Biochemist: A lysine at the very end of the target chain marks one edge of this site. The target is a ribosomal protein/NADH dehydrogenase domain-containing protein, and the binder is a nanobody, numbered sequentially.

Target: MASKLALNAAVSELRFVLCQSSPSSAGTREFVSKSYEAIKKANPRLPVLIREAAGAEPSLFVRTAPQGVEKRLSLANLNAADVKKALESLAK

Starting nanobody: QVQLVESGGGLVRTGGSLRLSCAASGSISEDVIFKWYRQAPGLQREWIATIQDEENPSYASSVEGRFTGSRENEETVYLYLNNLEPEDTAVYYCEVLDLERFPDYWGQGTQVTVSS

How do they meet?

Structural biologist: All structures and outcomes here are a model's predictions, not experimental findings. That lysine, K92, pairs with the nanobody's D31 and E100. In CDR3, L99 rests against a target helix and F102 against its strands, while I33 in CDR1 covers the target's L78 and D82.

Biochemist: The first round changes Q to G at position 52, E to D at 54 and E to D at 100. What happens?

Structural biologist: The predicted effect is positive, and this becomes the parent. In CDR2, G52 gives up most of glutamine's contact with the target's D82, while neighboring D53 settles against the target's K85. Position 54 stays unengaged, and D100 keeps the K92 salt bridge. Removing bulk may let CDR2 sit better, but no mutation is isolated.

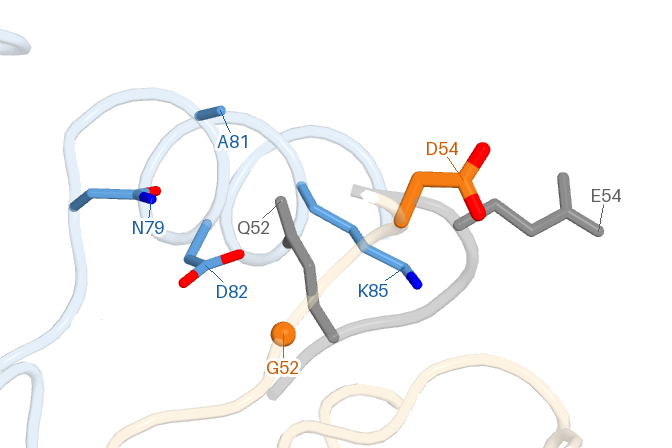
Q to G at 52 and E to D at 54 near target D82 and K85, with old side chains gray, new ones orange and target residues blue. Here and below, any dashes link polar atoms that lie close in one sampled model; some don't hold up in repeat predictions, and the text doesn't count them.

Biochemist: What about D to Y at position 31 with F to E at 102?

Structural biologist: That has a negative predicted effect. Y31 loses the bridge to K92. F102 lies across the target's V62, K71, L73 and L90, whereas glutamate only grazes its R72. A charge probably suits this largely hydrophobic patch poorly.

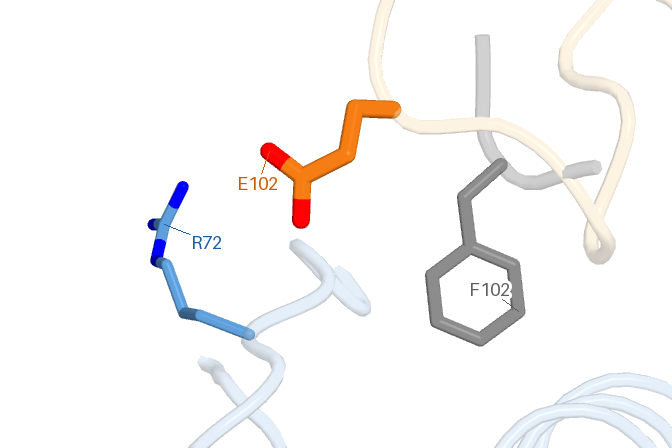
F to E at 102 beside target R72, with the old binder overlaid on the new pose.

Biochemist: And G back to Q at position 52, with L to I at 99?

Structural biologist: The predicted effect is strongly negative, with no reliable docking left. In the parent, L99 contacts the target's L73, K85 and A86, and its backbone hydrogen-bonds to S89. The starting design accommodates Q52, so I suspect isoleucine's branch near the backbone, though the pairing leaves that open.

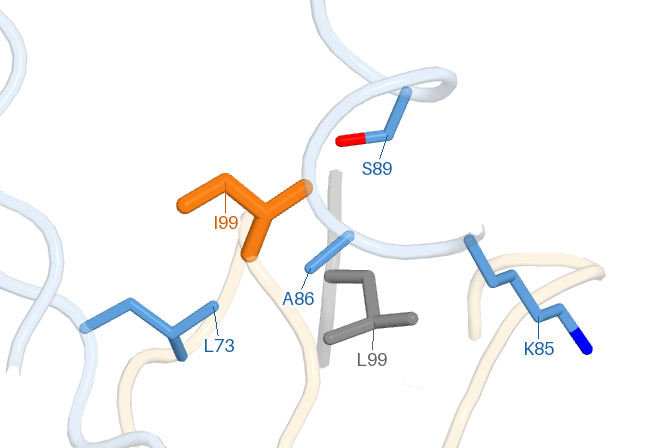
L to I at 99, overlaid on the earlier pose near target L73, K85, A86 and S89.

Biochemist: L to E at position 99, alone?

Structural biologist: Again the predicted effect is strongly negative, and the model cannot place the nanobody confidently. Here position 99 is responsible. Even with the target's K85 nearby, a carboxylate seems a poor substitute for leucine against L73 and A86.

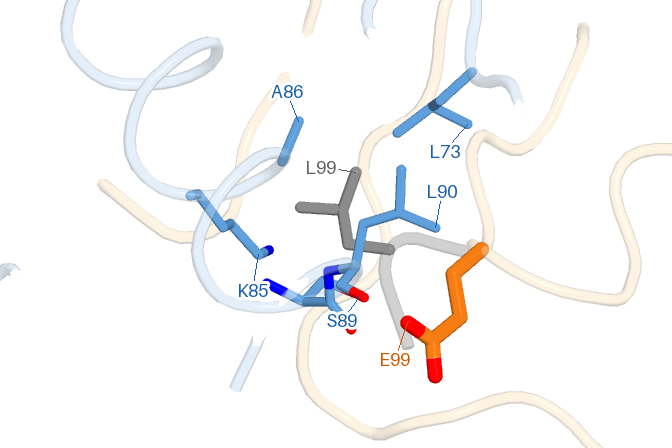
L to E at 99, with target L73, K85, A86, S89 and L90.

Biochemist: How does E to T at position 55 fare?

Structural biologist: Its predicted effect is positive, giving a new parent. This CDR2 glutamate has no stable partner, but threonine touches the target's A81 and hydrogen-bonds to D82. The nanobody's D54 also gains a salt bridge to K85, as D31 leaves that lysine. Removing a negative charge near D82 plausibly helps.

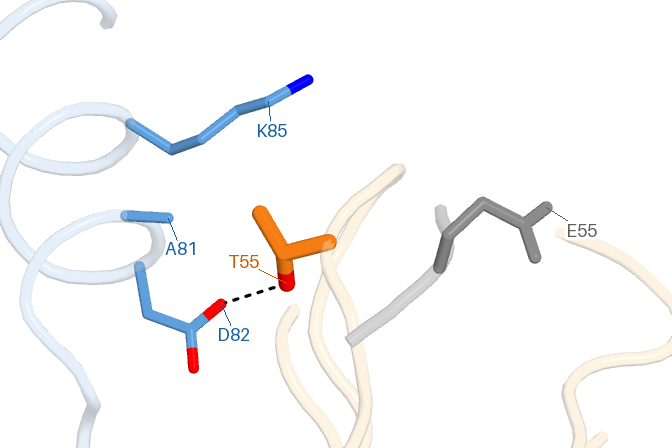
E to T at 55 near target A81, D82 and K85, with the old binder overlaid on the new pose.

Biochemist: Take D to E at position 31 and F to K at 102.

Structural biologist: The predicted effect is negative. E31 keeps its charge but loses K92, and D54 loses its bridge too. K102 merely brushes the target's R72, L73 and L90. Lysine presumably cannot replace the ring's broad nonpolar face.

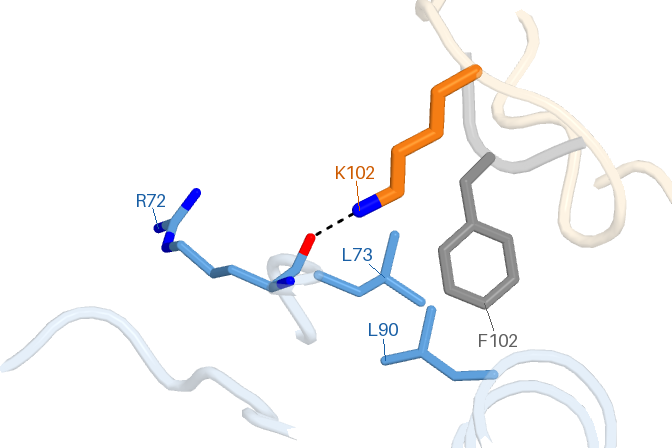
F to K at 102 near target R72, L73 and L90, with the old binder overlaid on the new pose.

Biochemist: T to M at position 55, plus L to H at 97?

Structural biologist: A large negative predicted effect, with no trustworthy pose. Methionine lacks the hydroxyl that T55 offers the target's D82. L97, in CDR3, only skims the target's L73 and S74 in this parent, so the old contacts hardly explain so large a drop.

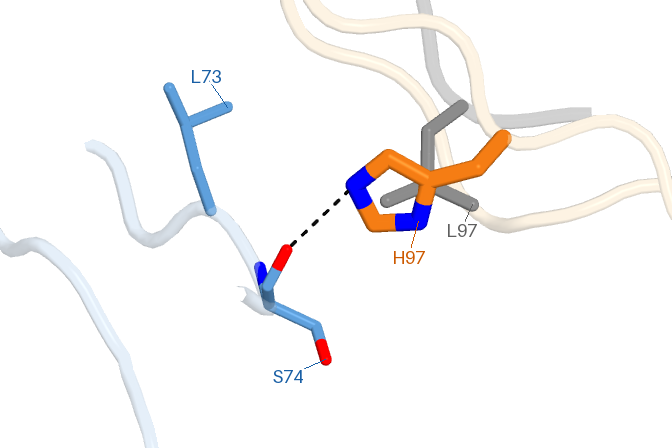
L to H at 97, with target L73 and S74.

Biochemist: What do G to S at position 52 and D to Y at 54 do?

Structural biologist: Together their predicted effect is negative. S52 gains a hydrogen bond to the target's D82, but T55 switches from D82 to N79, and the nanobody's N56 loses its backbone bond there. Y54 leans on K85 without a charge, and D31 takes over that salt bridge. The new bonds seem mostly to displace old ones.

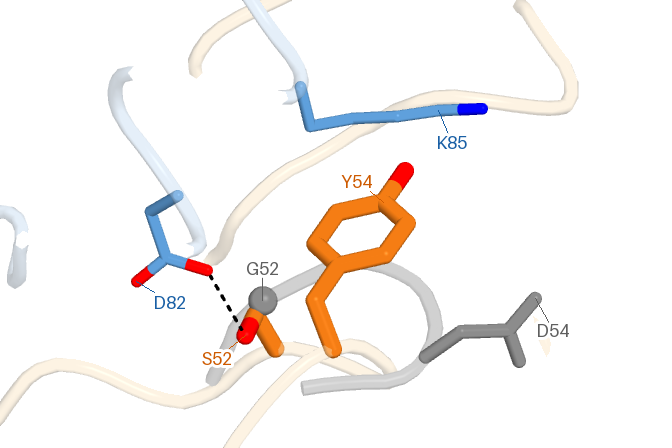
D to Y at 54 and G to S at 52, with target D82 and K85.

Biochemist: Suppose I changes to L at position 33 and L to Q at 99.

Structural biologist: The predicted effect is sharply negative, and the docking becomes uncertain. Both side chains cover target surface in the parent, I33 at L78 and D82, and L99 at K85 and A86. Polar glutamine may repeat glutamate's problem, but L33 could contribute.

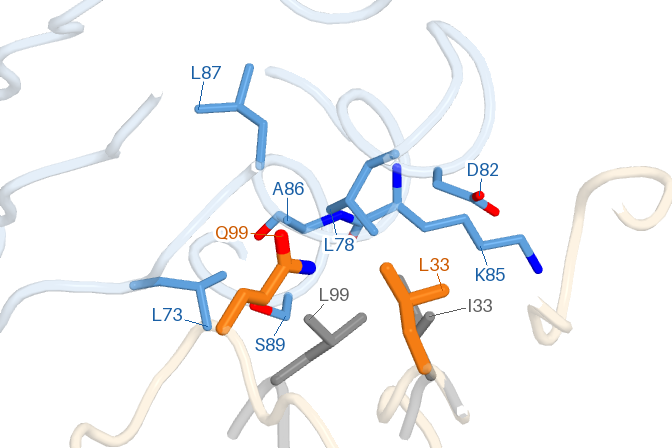
L to Q at 99 and I to L at 33, overlaid on the earlier pose near target L78, D82, K85 and A86.

Biochemist: D to Y at position 31, now with F to L at 102?

Structural biologist: This round's predicted effect is strongly negative. Y31 finds no lasting contact, and D54's bridge goes. L102 reaches the target's L73 and L90 but leaves V62, K71 and R72, suggesting that hydrophobicity without the ring's shape is insufficient.

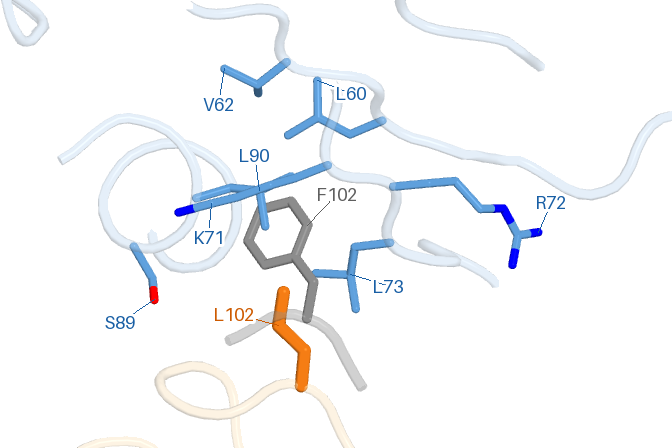
F to L at 102, with target V62, K71, R72, L73 and L90.

Biochemist: How about D to I at position 31, T to G at 55 and P to E at 103?

Structural biologist: The predicted effect is neutral, so the parent stays. I31 trades the K92 bridge for contact with K85, G55 loses the target's A81 and D82, and D54 is unpaired. Meanwhile E103 in CDR3, where proline has no partner, bridges to the target's K71, and F102 adds its L60. Gains and losses may cancel.

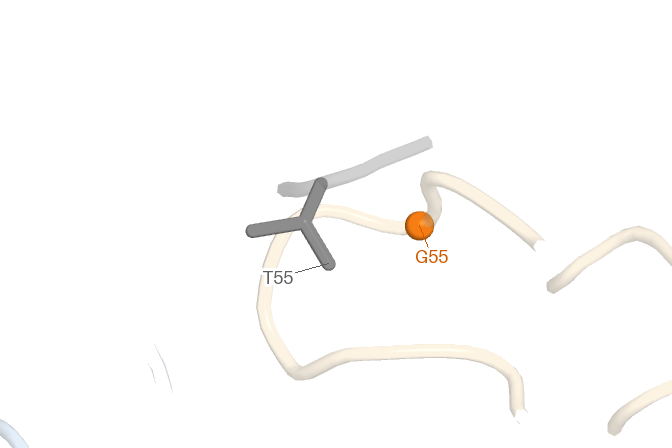
T to G at 55, with the old binder overlaid on the new pose and no target residue close enough to draw.

Biochemist: D to E at position 53 with L to Y at 99?

Structural biologist: Here the predicted effect is negative. E53 keeps a backbone hydrogen bond to the target's K85 and adds a salt bridge, but D54 and D100 lose theirs. Y99 contacts L73 and A86 without the S89 bond, and F102 leaves V62. The larger ring may be shifting CDR3.

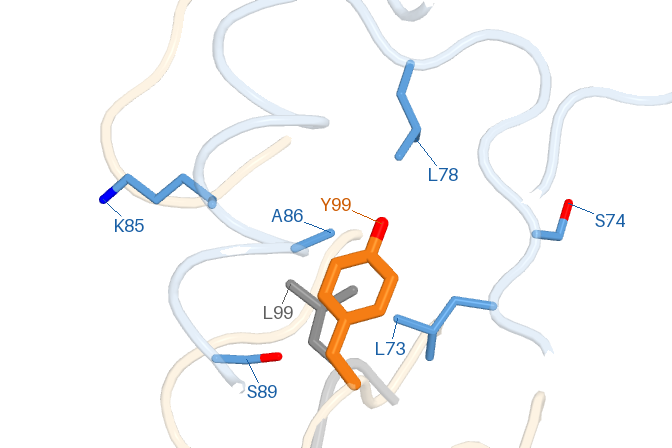
L to Y at 99, with target L73, K85, A86 and S89.

Biochemist: And D to I at position 53 with P to G at 103?

Structural biologist: The pair has a positive predicted effect and is carried forward. I53 lies against the target's K85, whose long stem offers nonpolar surface, and its backbone bond moves from K85 to D82. T55 loosens from A81, and N56 from N79. G103 only grazes L73 but may relax CDR3. Either mutation could be responsible.

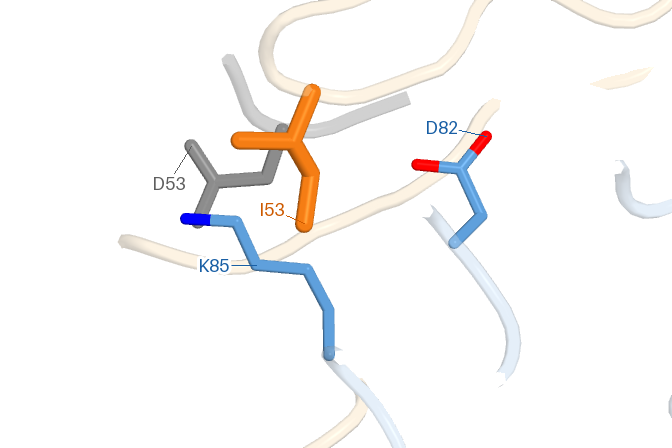
D to I at 53, with target D82 and K85.

Biochemist: What of I to K at position 33 by itself?

Structural biologist: Negative is the predicted effect. K33 still touches the target's L78 and gains a salt bridge to D82, but the nanobody's W47 and T50 both lose the target's N77. D31 also swaps K92 for K85. The new charge pair apparently fails to repay that rearrangement.

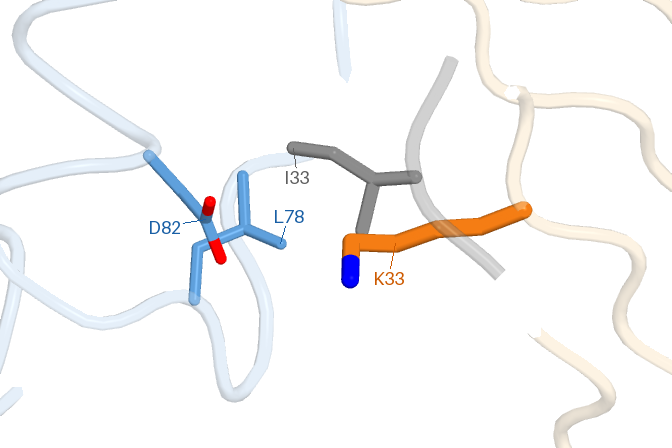
I to K at 33, with target L78 and D82.

Biochemist: D to N at position 31 and R to S at 101?

Structural biologist: The predicted effect is positive, making this the parent. N31 gives up the K92 bridge and just brushes it and S89. In CDR3, R101 has no regular partner, and serine skims the target's K71. The contacts don't explain the gain, though D31's bridge looks dispensable.

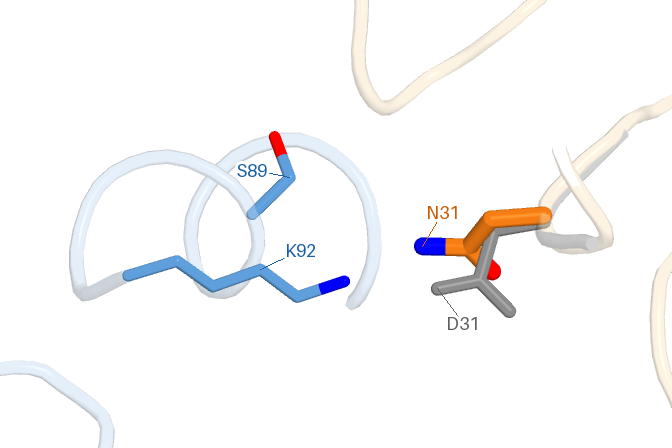
D to N at 31, with target S89 and K92.

Biochemist: T to G at position 55, L to W at 99 and F to Y at 102?

Structural biologist: Their predicted effect is heavily negative. G55 drops threonine's light contacts. W99 spreads onto the target's L78 and D82 but loses the S89 bond, while Y102 keeps only K71 of phenylalanine's broad patch. I53's backbone bond and L97's contact with L73 also go. Extra bulk in CDR3 is a plausible cause.

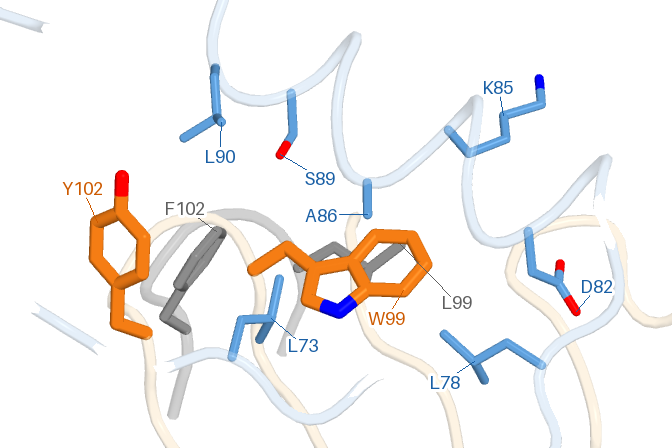
F to Y at 102 and L to W at 99, with target L73, L78, D82, K85, S89 and L90.

Biochemist: Which design comes out best overall?

Structural biologist: The current parent, carrying N31, G52, I53, D54, T55, D100, S101 and G103. It is predicted to be far better than the start, with a confidently modelled interface.

Final nanobody: QVQLVESGGGLVRTGGSLRLSCAASGSISENVIFKWYRQAPGLQREWIATIGIDTNPSYASSVEGRFTGSRENEETVYLYLNNLEPEDTAVYYCEVLDLDSFGDYWGQGTQVTVSS

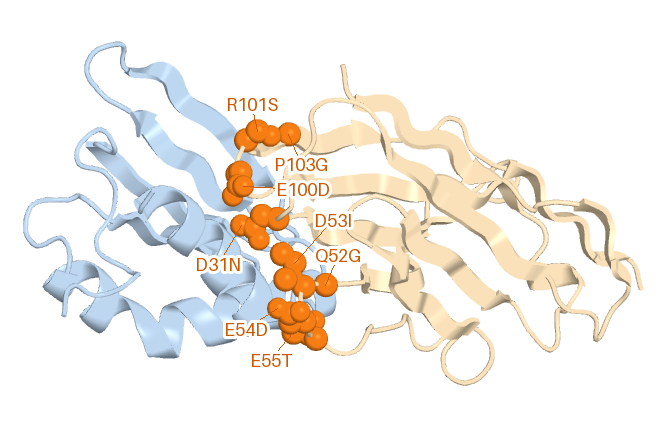
The final complex, with the target pale blue, the binder pale orange and side chains differing from the start as orange spheres.

Biochemist: So what does this target want from a binder?

Structural biologist: The predictions favor phenylalanine at 102 over the target's L60, V62, L73 and L90, leucine at 99 against its K85 and A86 with a backbone bond to S89, and isoleucine at 33 on its L78. Around that core, the nanobody's L97 meets L73 and D100 pairs with K92, while K35, W47 and T50 hold the target's A76 and N77 loop. Facing D82 and K85, the favored CDR2 has glycine at 52, nonpolar isoleucine at 53 and small, uncharged threonine at 55.

They disfavor charge at 33, 99 or 102, and every design replacing L99 or F102 scores worse, though usually alongside other mutations. An added salt bridge seems a poor trade if it disturbs that hydrophobic fit.